# Mutating a nanobody against a DUF488 domain-containing protein

The starting design is a 122-residue nanobody that rests its three CDR loops against a helix of its target, a DUF488 domain-containing protein. All structures and effects on binding described here are computed predictions, not laboratory measurements.

Target sequence: MDDAVRVRRVYDPPEEVDGTRVLVDRLWPRGISKERAAVDVWAKDVTPSKELRSWYHQDPEGRHDGFVDRYRTELGDPAHTRAVDELAGLLGAGGPVTLVTAVKDVADSHVPVLVDHLEHLARRR

Starting nanobody: QVQLQESGGGLVQPGGSLRLSCAASGFTISDAYMSWVRQAPGEGREWVSYISPVQDLIYYARSVKGRFTIARDNVKNTLYLLMDSLKSDDTAVYYCARLAGPYIDWSNVDHWGQGTQVTVSS

Folding the sequences together gives this model.
Amino acid sequence: MDDAVRVRRVYDPPEEVDGTRVLVDRLWPRGISKERAAVDVWAKDVTPSKELRSWYHQDPEGRHDGFVDRYRTELGDPAHTRAVDELAGLLGAGGPVTLVTAVKDVADSHVPVLVDHLEHLARRR
Amino acid sequence: QVQLQESGGGLVQPGGSLRLSCAASGFTISDAYMSWVRQAPGEGREWVSYISPVQDLIYYARSVKGRFTIARDNVKNTLYLLMDSLKSDDTAVYYCARLAGPYIDWSNVDHWGQGTQVTVSS
Repeated sequence: MDDAVRVRRVYDPPEEVDGTRVLVDRLWPRGISKERAAVDVWAKDVTPSKELRSWYHQDPEGRHDGFVDRYRTELGDPAHTRAVDELAGLLGAGGPVTLVTAVKDVADSHVPVLVDHLEHLARRR
Repeated sequence: QVQLQESGGGLVQPGGSLRLSCAASGFTISDAYMSWVRQAPGEGREWVSYISPVQDLIYYARSVKGRFTIARDNVKNTLYLLMDSLKSDDTAVYYCARLAGPYIDWSNVDHWGQGTQVTVSS
């Protein structure tokens, strides 16, 4: 039963229950090899655009709410929709899938926005 | 016309390896949602592996993960399944299948190959 999307930090040791480990960061995590991260798939195209990341990093403290809103909008554009649909299809395959990220504070990252979006798509199926 | 033709099956001892090929014609394999499916005698069909066209997202059934590798050669328009550490439970007819969309669902399969037999016996 694949009821929920697991989310873990890429630096946490891989577990058998992780199943397919999908990296949802635009850039490769510093300080860890592909082999040690046990990343099966790098889903770059579901991530915030380079432009949005650059904009956010100019003032992260003041731009967080704007980042969330803009990323939510990006997830609806044609390029992101195609990539998100592929990820949703993988999640619906019934095997375990874990999203992994290098971000320290996952709760304040792009990942909850992406998870919300994926769960919304699943309800509409 | 869309055609999928599998090859590379055969008889192999446990622990052995095989490479299955699926030659595709009538469409460009890199644009397609492609999968391997197997069916053992007297059993239902089972998804083995899948690869997506946009992000090359790959799915493996838990029973084969770490032992099987899906790959495609866009120049030859061919899908592969590299099977290592074969076990008797892997004995089945293996089919190449194209899906109409990203969801790994039997209703999405729009073309099947003819199948190739893999037999793993001691």

Residues are numbered sequentially along each chain, not by an antibody scheme. The nanobody's Y33 in CDR1 and S52, V54, Q55 and L57 in CDR2 gather around target E86, with P102 of CDR3 alongside. Further along the helix, nanobody Y59 and I104 meet target A93, while nanobody Y103 lies against target A88, G89 and R125. Each mutant is made from, and compared with, the working design, meaning the best one so far.

1. What does P53I do in CDR2? It is predicted to improve binding. The proline only grazes target E86, whereas I53 gives it a backbone hydrogen bond, and nanobody Y33 gains a hydrogen bond to the same glutamate. Proline has no backbone NH, so the benefit may come from freeing that donor more than from the isoleucine side chain. P53I joins the working design.

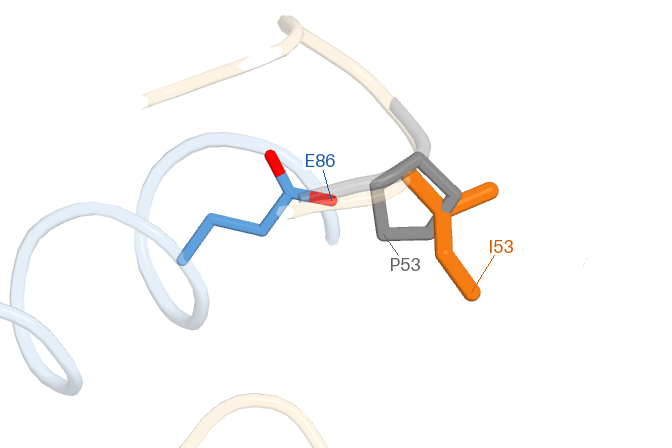
P53I is shown with the old side chain in gray, the new one in orange and target E86 in blue. Here and below, any dashes link polar atoms that lie close in one sampled model; the discussion ignores those that don't recur across predictions.

2. How does I58L, also in CDR2, fare? Predicted binding is essentially unchanged. Both side chains merely brush target T20, V41 and L90, so rearranging their branches probably matters little. The working design keeps I58.

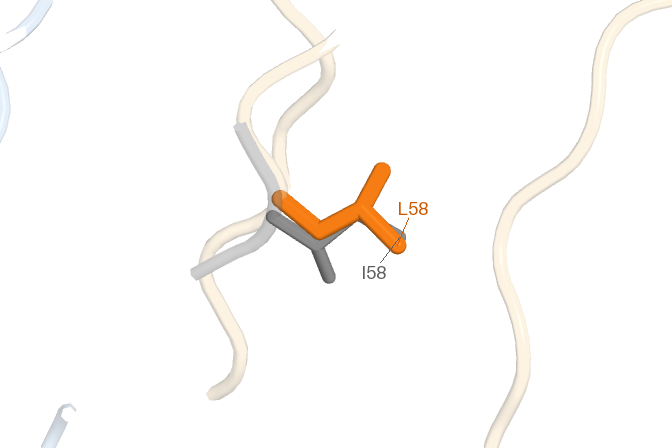
The I58L site has no target residue near enough to be drawn.

3. What follows from Y59R in CDR2? The predicted effect is negative. Tyrosine rests on target A93, and arginine keeps that contact while adding target L90 and a hydrogen bond to the backbone of target G94. These contacts do not explain the loss, though a flexible, charged side chain may suit this nonpolar patch less well than a ring. Y59 stays.

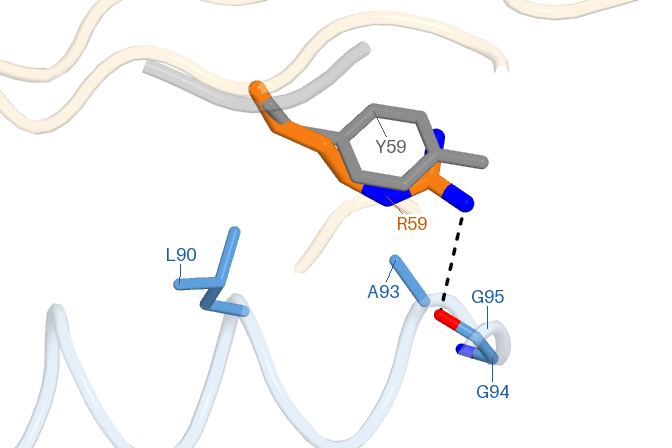
Y59R appears beside target L90, A93, G94 and G95.

4. What happens with Q55M in CDR2? This mutation is predicted to improve binding. Glutamine lies against target A43 and A83 and hydrogen-bonds to the latter's backbone. Methionine gives up that bond but touches both alanines and also reaches target V41 and L87, while the backbone bond to target E86 survives. A nonpolar side chain seems the better match for this hydrophobic surface, and Q55M is carried forward.

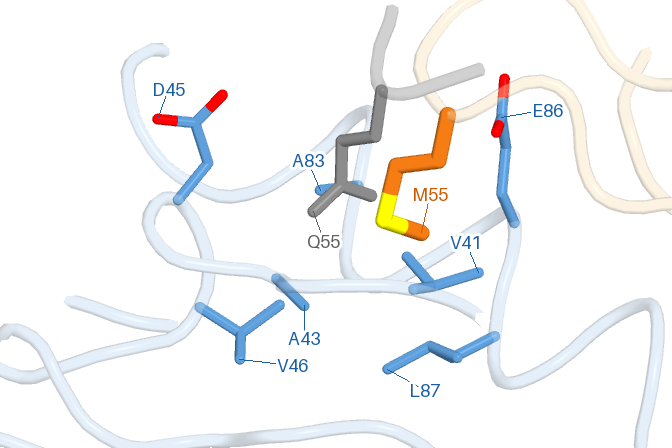
Q55M is drawn among target V41, A43, D45, V46, A83, E86 and L87.

5. What about V54K, next door? Its predicted effect is roughly neutral. Valine leans on target R82 and E86, while lysine instead contacts target A83 and forms a salt bridge with target D45. Both make the backbone bond to E86. The new ion pair may only repay the lost packing and the cost of shedding water, and V54 is retained.

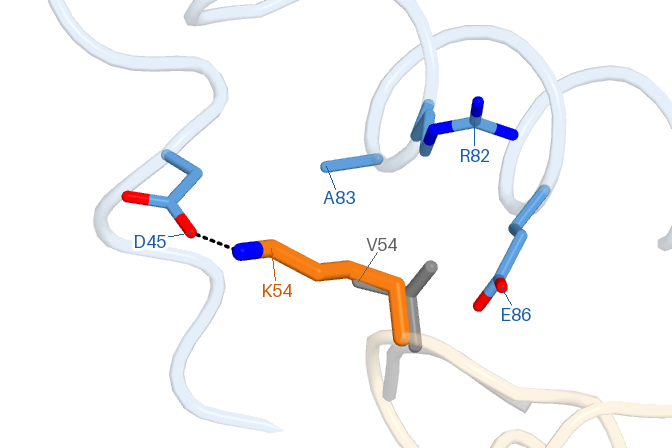
V54K is shown with target D45, R82, A83 and E86.

6. How does the design respond to I58Y? The mutation is predicted to impair binding. Isoleucine skims target L90, and tyrosine makes only glancing contact with target T20 and L90, so the interface offers no clear explanation. I58 remains.

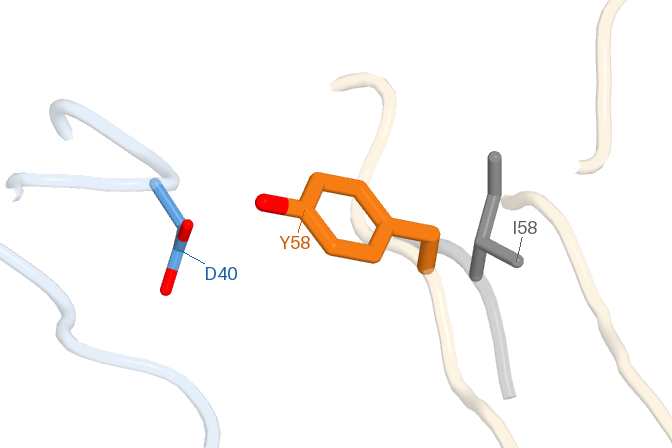
I58Y is pictured with target D40.

7. What does Y103F do in CDR3? Here the predicted effect is positive. In the working design, tyrosine sits against target G89 and R125, and phenylalanine contacts target A88 as well. Removing the hydroxyl may let the ring settle more closely on the helix. Y103F enters the working design alongside P53I and Q55M.

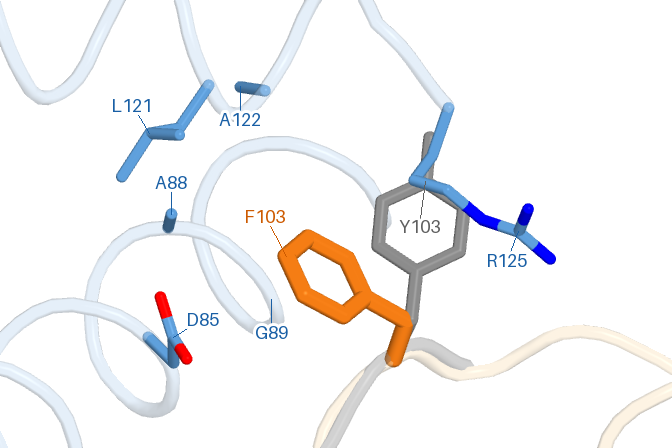
Y103F appears with target D85, A88, G89, L121, A122 and R125.

8. And I104T, at the next CDR3 position? It is predicted to impair binding. Isoleucine presses against target A93, which the smaller, more polar threonine hardly reaches. Lost hydrophobic contact is the likely cause, and I104 is kept.

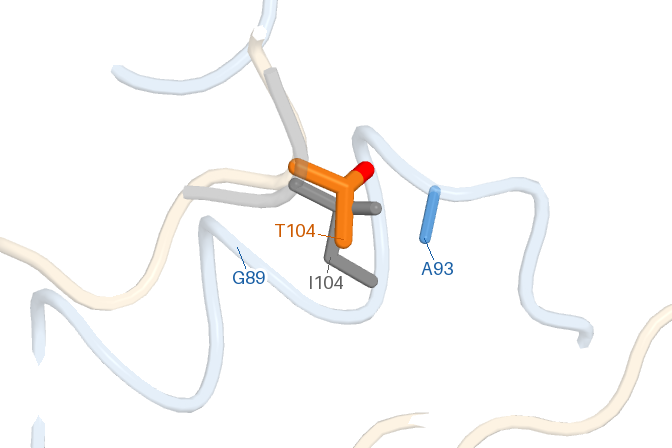
I104T is drawn beside target G89 and A93.

9. What comes of F103Q? Predicted binding stays about level. Of the ring's contacts with target A88, G89 and R125, glutamine retains only R125, and nanobody Y59 also loses its packing against target A93. The contacts do not explain why these losses cost so little. The working design keeps F103.

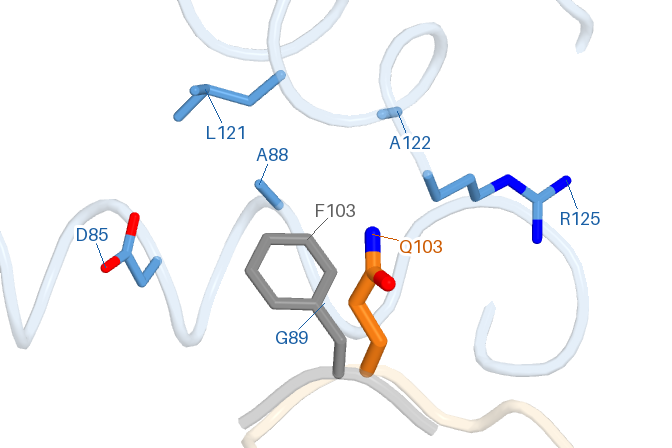
F103Q is shown among target D85, A88, G89, L121, A122 and R125.

10. What is the effect of S52D in CDR2? It is predicted to impair binding severely. Serine nestles against target E86 and hydrogen-bonds to it. The mutant cannot be placed reliably on the target, so its contacts are unknown, but aspartate would plausibly replace a hydrogen-bond donor with a charge that repels the glutamate. S52 stays.

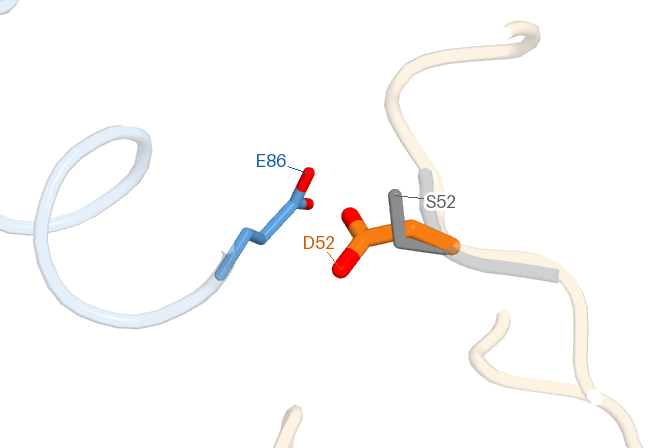
S52D is overlaid on the working design's pose, next to target E86.

11. How does Y33N in CDR1 turn out? The predicted effect is negative. Tyrosine both lies against target E86 and hydrogen-bonds to it, while asparagine scarcely makes contact. Although asparagine can also donate a hydrogen bond, it appears too short to do so here. Y33 is retained.

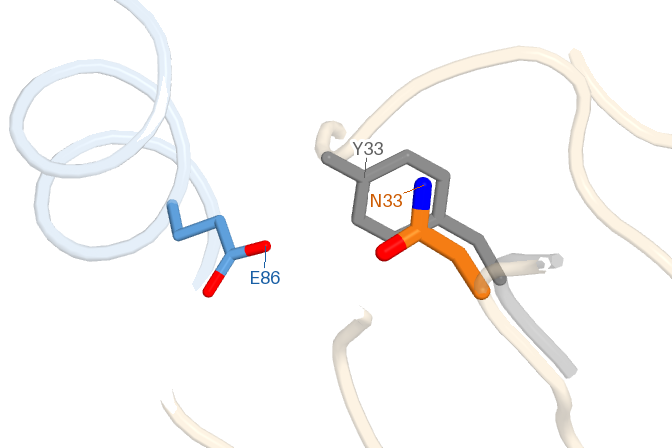
Y33N is pictured with target E86.

12. What does S52R bring? Its predicted effect is strongly negative. Arginine still touches target E86, but its hydrogen bond goes to that residue's backbone. Nearby contacts shift too: nanobody M55 trades packing on target A43 for E86, nanobody L57 trades target E86 and L87 for T20, and nanobody V54 picks up target A83. Despite its complementary charge, arginine is probably too bulky for the serine's place, and it is not adopted.

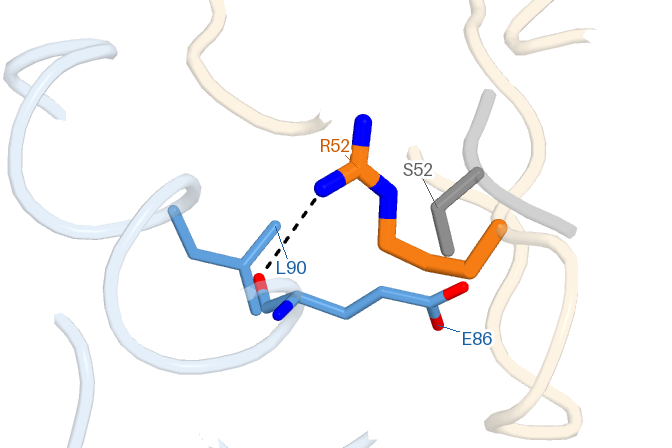
S52R appears beside target E86 and L90.

13. How does L57Q in CDR2 fare? It is predicted to impair binding greatly. Leucine fits among target V41, E86, L87 and L90. No dependable bound arrangement emerges for the mutant, so one can only infer that a polar amide is a poor substitute in this largely hydrophobic site. L57 remains.

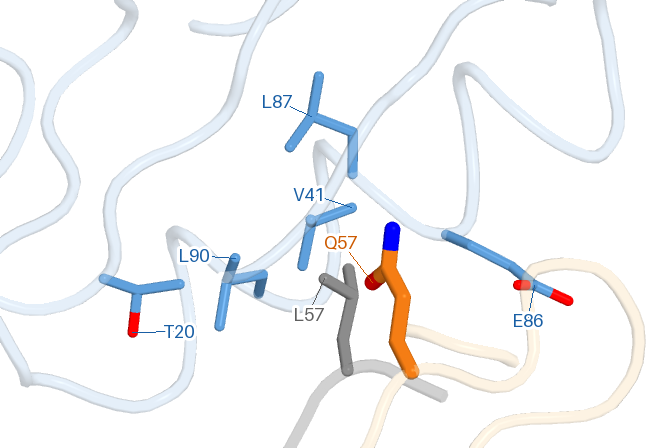
L57Q is drawn with target T20, V41, E86, L87 and L90.

14. What happens with Y59K? A large negative effect is predicted. Tyrosine now covers target L90 and A93, whereas lysine keeps L90, loses A93 and hydrogen-bonds to the backbone of target G94. Elsewhere, nanobody L57 loses target L87 and nanobody V54 gains target A83. As with arginine, a new hydrogen bond apparently cannot make up for replacing the ring with a charged chain. Y59 is kept.

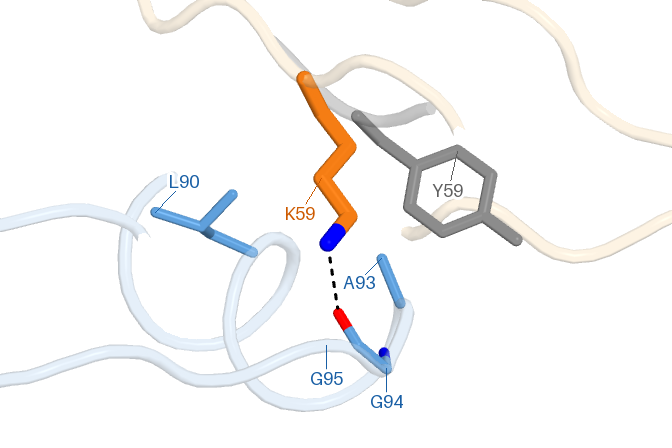
Y59K is shown beside target L90, A93, G94 and G95.

15. What does I58L do in the current working design? Once again, little change in binding is predicted. Either residue only grazes target T20 and L90, consistent with a position at the edge of the interface. I58 stays.

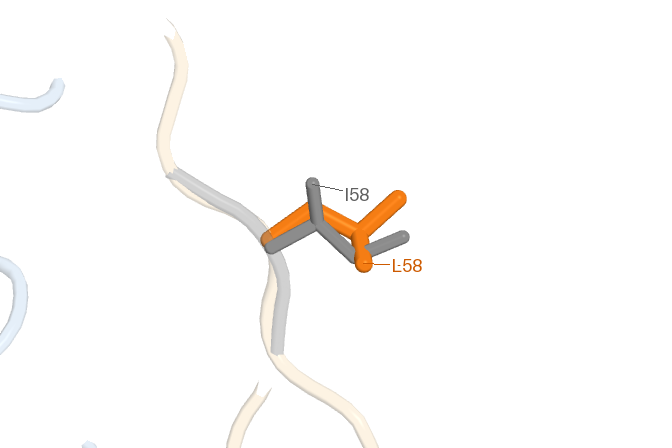
I58L is seen in close-up, with no target residue within drawing range.

16. What is the result of F103M? The mutation is predicted to impair binding. Methionine keeps the ring's contacts with target G89 and R125 but loses A88, while nanobody V54 gains target A83. Losing A88 is not a sufficient explanation, because glutamine loses it too with no clear penalty. F103 is retained.

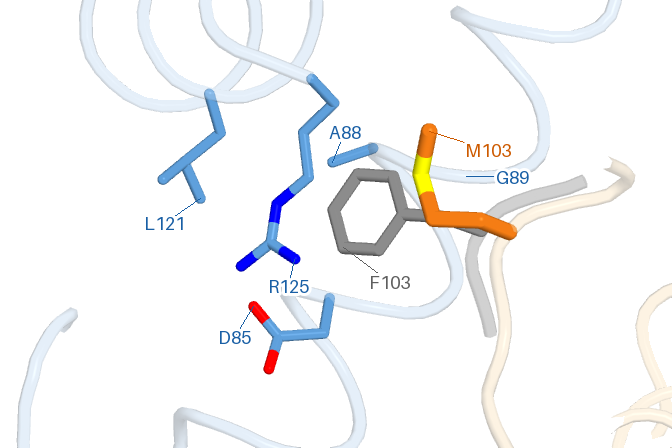
F103M appears among target D85, A88, G89, L121 and R125.

The best design overall is P53I+Q55M+Y103F, a combination predicted to improve binding greatly over the start. Its interface is modelled with confidence and includes a salt bridge between nanobody D105 and target R125.

Final nanobody: QVQLQESGGGLVQPGGSLRLSCAASGFTISDAYMSWVRQAPGEGREWVSYISIVMDLIYYARSVKGRFTIARDNVKNTLYLLMDSLKSDDTAVYYCARLAGPFIDWSNVDHWGQGTQVTVSS

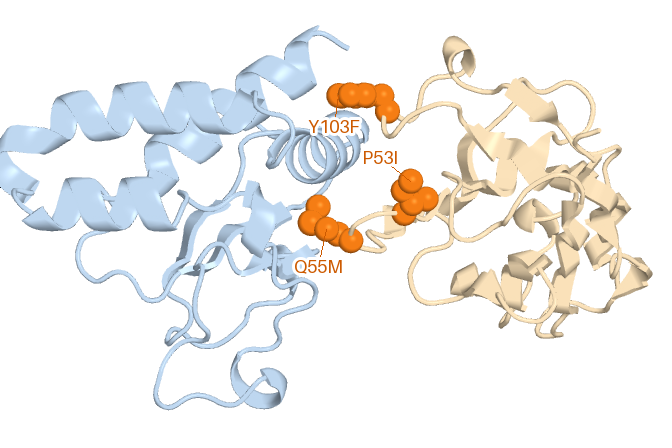
The final complex is shown with the target in pale blue, the nanobody in pale orange and the side chains that differ from the start as orange spheres.

The predictions favor a binder that surrounds target E86 with neutral hydrogen-bond donors. In this nanobody, that means a long-reaching tyrosine at 33, a small serine at 52 and the backbone of residues 53 to 55, with no proline at 53. Around that center they favor hydrophobic packing: methionine at 55 and leucine at 57 against the patch around target V41 and L87, tyrosine at 59 over target L90 and A93, and isoleucine at 104 on target A93. At nanobody position 103, facing target R125, phenylalanine is preferred to tyrosine or methionine, though glutamine does about as well.

The modelled nanobody tolerates lysine at 54 and leucine at 58, without gain. The predictions argue against aspartate or arginine at 52, a polar residue at 57, tyrosine at 58, a positive charge at 59, and smaller polar residues at 33 or 104. An added hydrogen bond or salt bridge is not in itself enough to improve predicted binding.